Mutating a nanobody against a gammaproteobacterial HPt domain protein

The target is an HPt domain-containing protein from Gammaproteobacteria, possibly a single domain of it: MIDKQKFQEIKEIMGDGFDDFIKLFLQELQADIDILQHTADFDIIHLKAHSQKSSCLLMGAIELADIFLHIEQLAKDKKNVVKLIDKLPVLLKKISQIL

The starting binder is a nanobody (VHH): QVQLQESGGGLVQAGGSLRLSCAASGSDYIIIAYGWYRQAPGKEREFVAGIANPTLIVYADSVKGRFTISRDNDTVYLQMNSLKPEDTAVYYCAALAQPRSDPFVSGSYWGQGTQVTVSS

The site is mostly helical, with a hydrophobic patch (target I10, I13, M14, F21, L24, F25 and L58) flanked by charged residues. At the start, the binder's CDR2 residues A52, L56 and V58 gather around target F21, while its framework residues Y37 and F47 meet the turn around target G15. Its CDR3 follows the helix from target K6 to I13. Numbering is sequential along each chain and follows no antibody scheme.

All structures and binding effects here come from computation rather than experiment. Each mutant is built on the running best and compared with it.

The predicted effect of P99R with G107S on binding is positive. Neither CDR3 position holds a lasting contact with the target before or after, so the contacts do not explain the gain. Both mutations are carried forward.

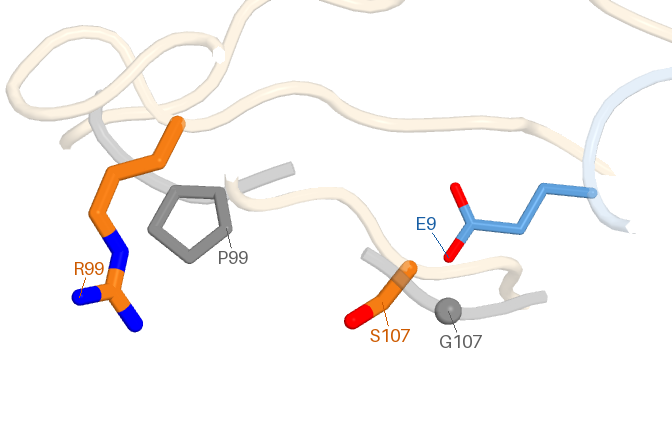
P99R and G107S with target E9, showing old side chains in gray, new ones in orange and target residues in blue. In every panel, a dashed line is a polar contact in that particular model; the discussion ignores those that don't recur across predictions.

The G50Y, L56H, A94M variant is predicted to bind far worse. Binder Y50 now lies against target M14 and F21, and H56 trades target F21 for a hydrogen bond to E28, while M94 only grazes target I13. Binder Y37 loses two hydrogen bonds to the target backbone, and binder D61 comes near the like-charged target D20. The added bulk may shift the whole nanobody. None of these mutations is kept.

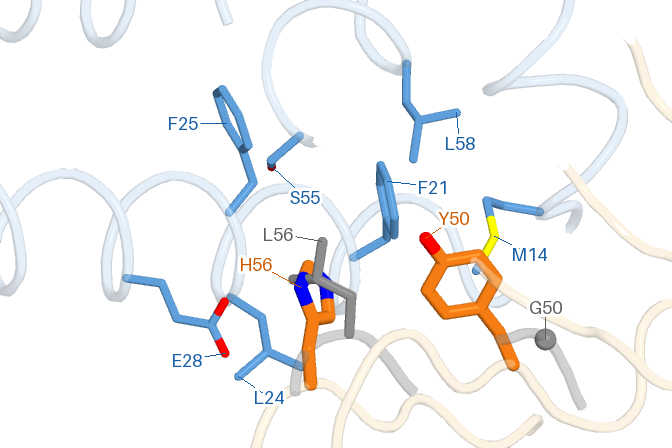
L56H and G50Y with target M14, F21, L24, F25 and E28.

G35F, A52D and S108A leave the nanobody a far weaker binder in the prediction, and are dropped. No reliable complex emerges, so only the old contacts offer clues. A52D puts a charge where alanine lay against target F21, S108A removes the hydroxyl that bonded to target E12, and G35F adds a ring near target I13. Any of these could be costly.

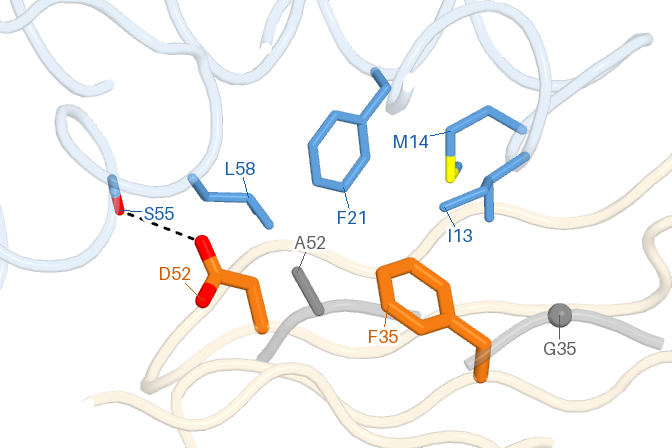
A52D and G35F with target I13, M14 and F21.

Y34F, T55S and R99P vs. the running best: weaker predicted binding. Binder F34 still brushes target I13 and M14, binder S55 still meets target E28, and position 99 still has no regular partner. The hydrogen bond from binder S108 to target E12 disappears, which may matter but cannot be traced to one mutation. The running best stands.

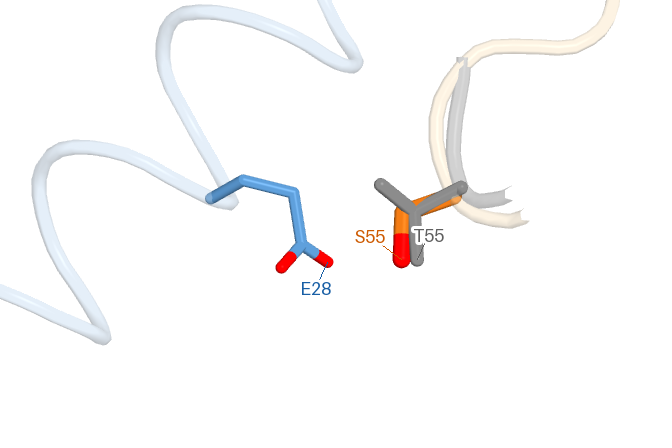
The binder's T55S with target E28.

With N53T, F104Y and S107G in place, predicted binding stays about level. Binder Y104 keeps target I62 and adds K6 and L57. Binder position 53 loses a faint contact with target S55, and G107 gains one with target E9. Meanwhile binder T55 and L56 let go of target E28 and F25, respectively, so gains and losses may cancel. The mutant is not kept.

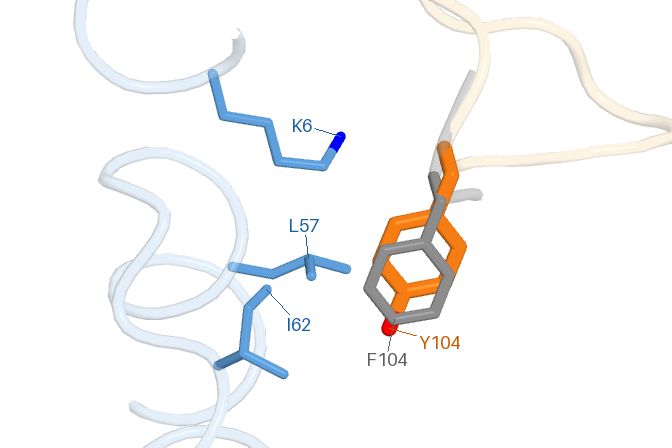
F104Y with target K6, L57 and I62.

The computed effect of L56W with L96F on binding is strongly negative. Binder W56 leaves target L24 and reaches F18, L58 and M59, while binder F96 loses target I13. In the framework, Y37 loses its hydrogen bonds to the backbone of target I13 and G15, and F47 loses target D16. The larger rings seem to buy new packing at the price of unseating the framework, and both are discarded.

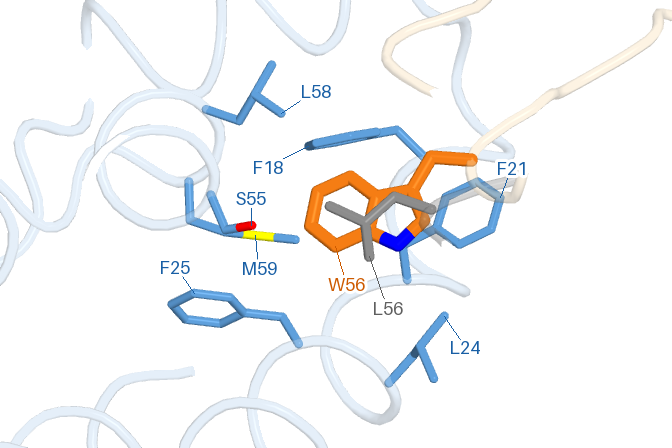
L56W with target F18, F21, L24, F25, L58 and M59.

The L56R, Q98E, S108N variant is expected to bind better. Binder R56 keeps the packing against target F21, L24 and F25, and adds a salt bridge to target E28 and a hydrogen bond to target S55. Arginine can do both because its charged tip sits on a long hydrocarbon stem. Binder E98 forms a salt bridge with target K6, which glutamine hardly reached. Binder N108 retains the hydrogen bond to target E12, adds one to the backbone of target E9, and rests against E9 and I13. Although binder Y37 and T55 each lose a contact, a closer match to the site's charged rim plausibly outweighs this. All three mutations join the running best.

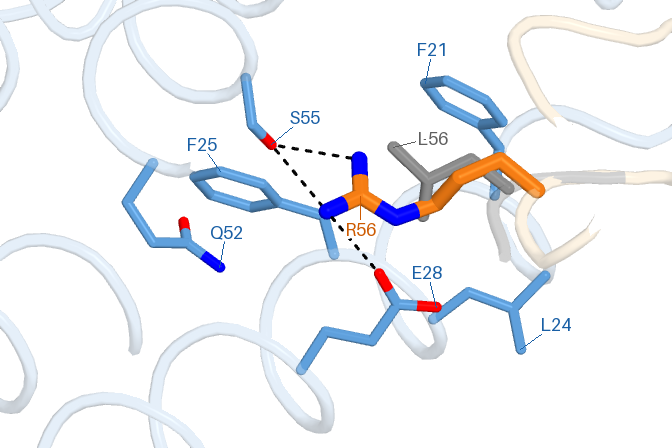
L56R with target F21, L24, F25, E28 and S55.

I32M, S101D and F104Y leave the nanobody a stronger binder, as modelled. Binder Y104 lies against target L57 and I62, and this time also hydrogen bonds to target D66, which a phenylalanine side chain cannot do. Binder M32 loosens its hold on target L58 as binder L96 picks that residue up, and D101 has no consistent contact. The new hydrogen bond is an appealing explanation, but F104Y was also part of an earlier neutral mutant, so its value may depend on the surrounding residues. All three are carried forward.

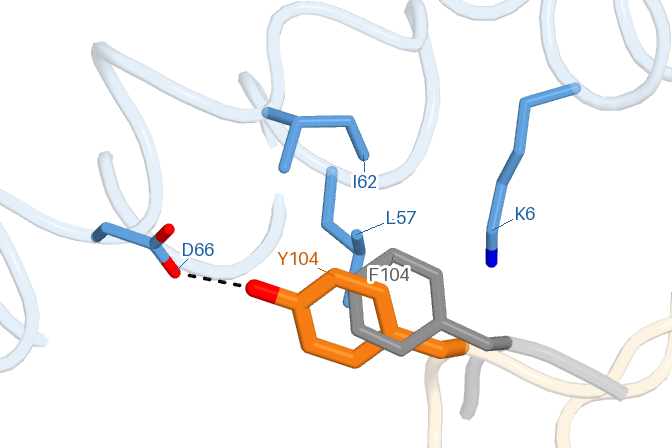
F104Y with target K6, L57, I62 and D66.

L96M, S106G and N108I vs. the running best: far weaker in the prediction. Binder M96 touches the same residues as leucine did. However, G106 gives up the hydrogen bonds to target K6 and E9, and I108 replaces those to target E9 and E12 with packing alone. Binder W110 also loses target E12. This charged helix appears to need polar partners, and the mutant is set aside.

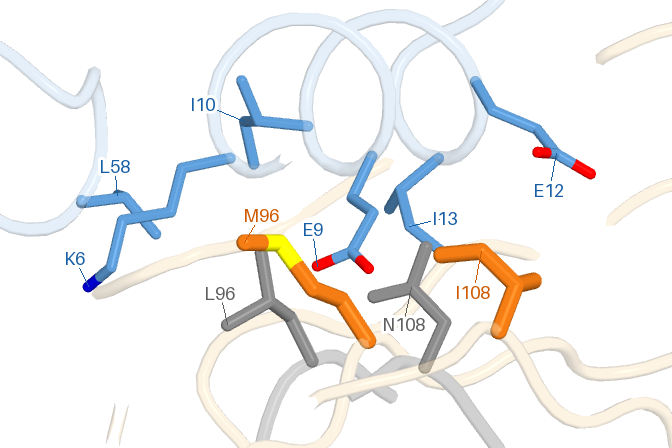
L96M and N108I with target E9, I10, E12, I13 and L58.

With G50S and A94F in place, predicted binding falls sharply. The binder cannot be placed with confidence, so its new contacts are unknown. Its original G50 and A94 just touch target M14 and I13, respectively. Enlarging both has now gone badly twice, which suggests that at least one has little room, either at the interface or within the nanobody. Neither mutation is kept.

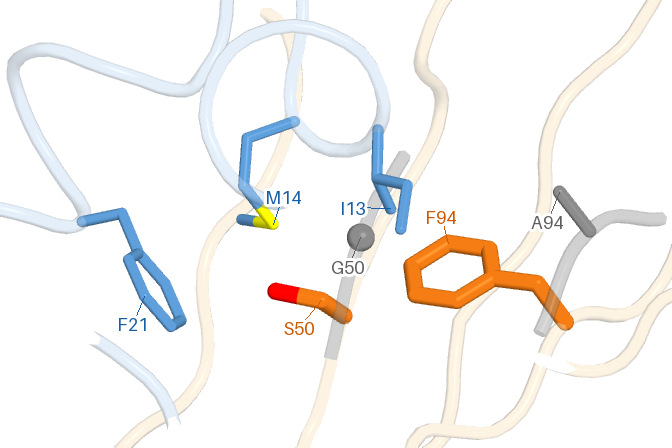
A94F and G50S with target I13, M14 and F21.

The modelled effect of Y34I, V58T and S106P on binding is strongly negative, and there is no trustworthy complex to inspect. Binder V58 sat against target M14, G17, D20 and F21, where threonine might bury an unpaired hydroxyl. Proline removes the serine hydroxyl facing target K6 and E9 and constrains CDR3. Binder Y34 hardly meets the target, though its ring could support the fold. The running best is unchanged.

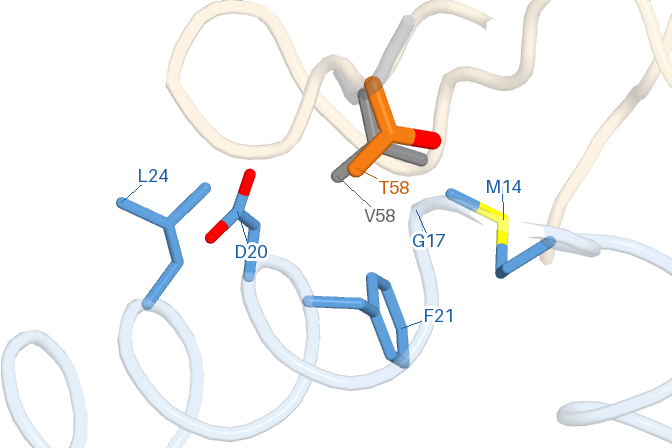
V58T with target M14, G17, D20 and F21.

The R56M, E98F, V105I variant binds about equally, according to the prediction. Binder M56 still covers target F21, L24 and F25 but lacks arginine's polar bonds. Binder F98 exchanges the salt bridge to target K6 for packing against target L57 and L58, and I105 stays clear of the interface. New hydrophobic contact may make up for the lost salt bridges, or those bridges may be worth little. The mutant is not adopted.

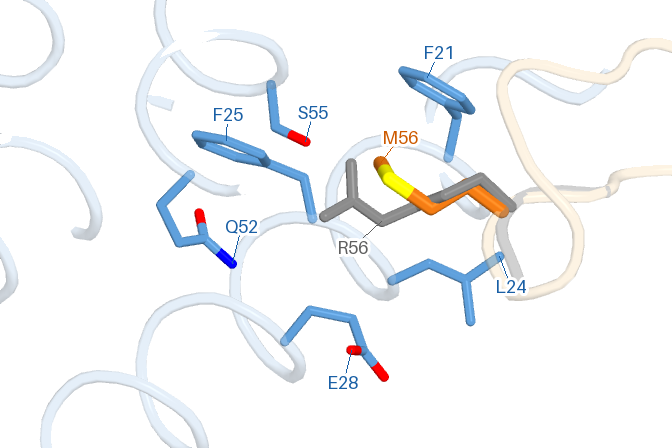
R56M with target F21, L24, F25, E28 and S55.

Y34L, V58N and L96I leave the nanobody a much weaker predicted binder, with no dependable placement on the target. Once again a polar residue at binder position 58 accompanies loss of the ring at 34, so their effects cannot be separated. Isoleucine at 96 also branches closer to the backbone and may fit less well against target I10 and I13. All three are dropped.

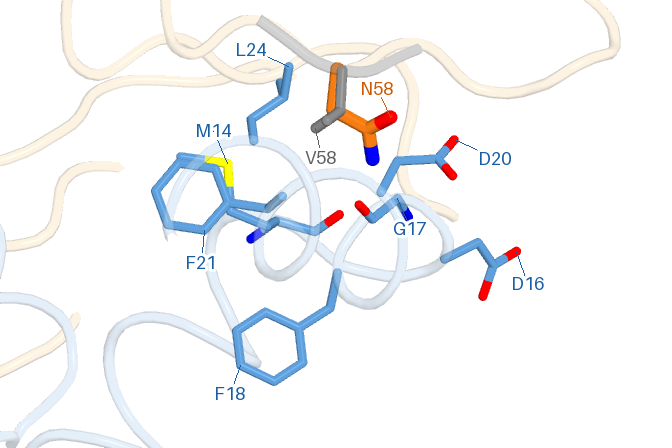
V58N, with the variant laid onto the earlier design's pose, beside target M14, G17, D20 and F21.

Y104S, S106T and N108G vs. the running best: weaker computed binding. Binder S104 no longer reaches target L57, I62 or D66. Binder T106 bonds to target E9 but not K6, and G108 has no side chain to offer target E9, E12 or I13. The salt bridge from binder E98 to target K6 goes too. CDR3 seems to loosen more than the regained hydrogen bonds of binder Y37 can offset, and the running best stays.

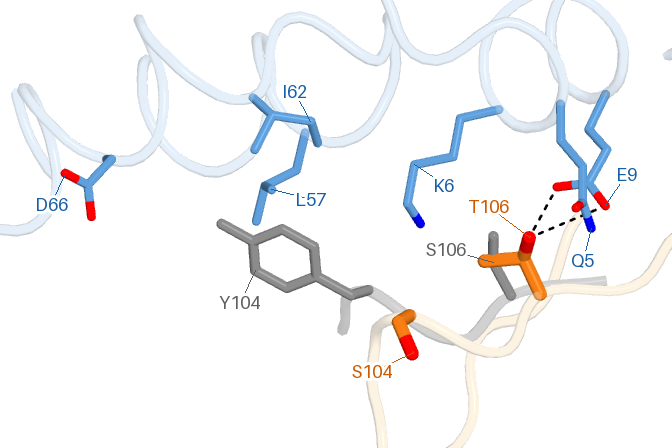
S106T and Y104S with target K6, E9, L57, I62 and D66.

With Y34F, E98F and S107G in place, modelled binding stays roughly level. Binder F98 again swaps target K6 for L57 and L58, this time with R56 retained, suggesting that position 98 can serve either the charged or the hydrophobic surface. Binder F34 and G107 only skim target I13 and E9, respectively. Nothing is carried forward.

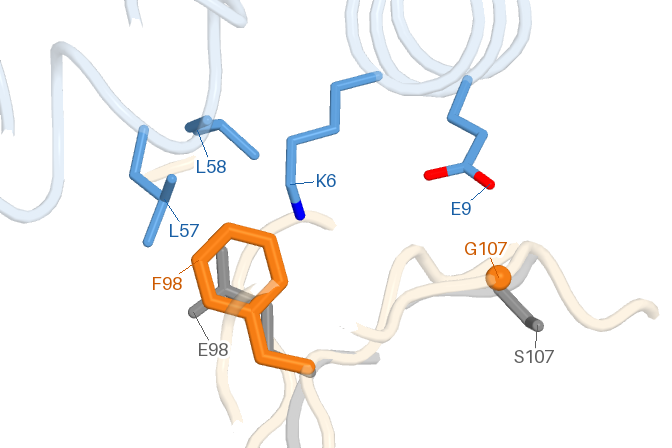
E98F and S107G with target K6, E9, L57 and L58.

The predicted effect of Y34F with V105I on binding is about neutral. Binder F34 keeps a light touch on target I13, and position 105 has no steady partner either way. The hydroxyl of binder Y34 therefore looks dispensable, which points to T55S or R99P as the likelier source of the earlier loss alongside Y34F. The running best is retained.

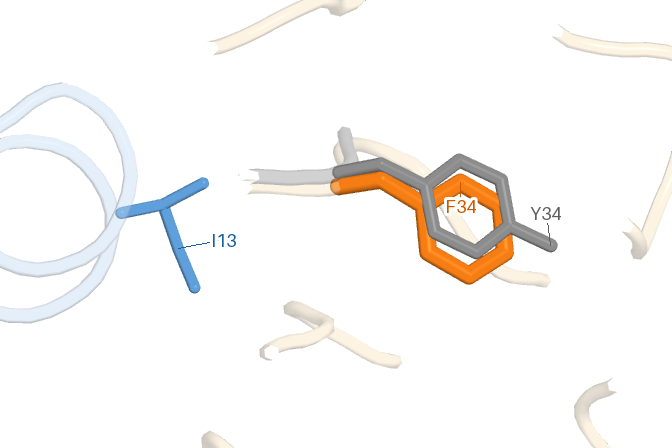
Y34F with target I13.

The I51M, A52I, N108G variant is predicted to bind far worse. Binder M51 remains marginal to target M14, and I52 adds target I10 to its contact with F21. Nearby, however, binder T55 loses a hydrogen bond to target E28 and binder R56 loses target F25, as though the larger residue crowds CDR2. Binder G108 again forfeits the asparagine's contacts, so either loop could account for the drop. The mutant is discarded.

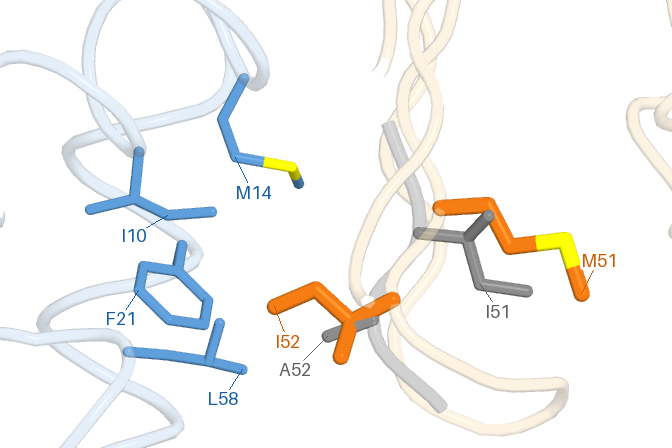
A52I and I51M with target I10, M14, F21 and L58.

The best design overall carries I32M, L56R, Q98E, P99R, S101D, F104Y, G107S and S108N. It is predicted to bind far better than the starting nanobody, and its interface is modelled with confidence.

Its sequence is: QVQLQESGGGLVQAGGSLRLSCAASGSDYIIMAYGWYRQAPGKEREFVAGIANPTRIVYADSVKGRFTISRDNDTVYLQMNSLKPEDTAVYYCAALAERRDDPYVSSNYWGQGTQVTVSS

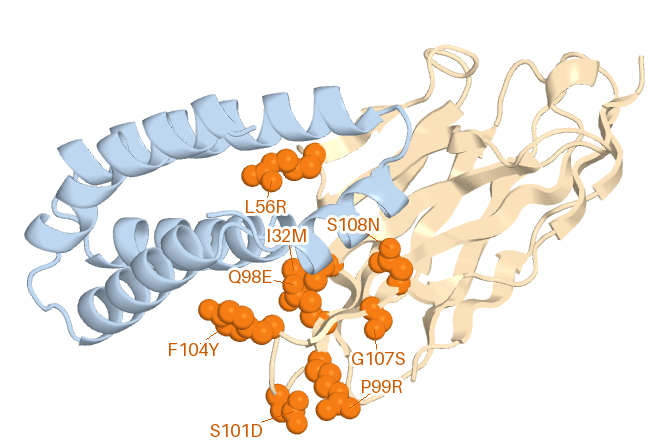
The whole final complex, with the target in pale blue, the binder in pale orange and side chains that differ from the start as orange spheres.

For this target, the predictions favor a binder that covers the hydrophobic patch without crowding it and supplies polar partners around the edge. Against target F21, that means a small A52, a nonpolar V58 and a flexible chain at 56, where arginine also reaches target E28 and methionine appears tolerable. Binder L96 spans target I10, I13 and L58, while framework Y37 and F47 hold the stretch from target E12 to D16.

In CDR3, the predictions favor hydrogen bonding by S106 and N108 along target K6, E9 and E12, and an aromatic residue at 104, where tyrosine can reach target D66. Binder position 98 appears to accept glutamate or phenylalanine. R99 is worth retaining, although no contact accounts for it.

The things to avoid are less certain, because every mutation came with others. Predicted binding drops in mutants with added bulk at binder positions 35, 50, 52 or 94, a charge at 52, a ring at 56, a polar residue at 58, no ring at 34 or a replacement for L96. It also drops in those that strip the hydrogen bonding side chains from 106 or 108.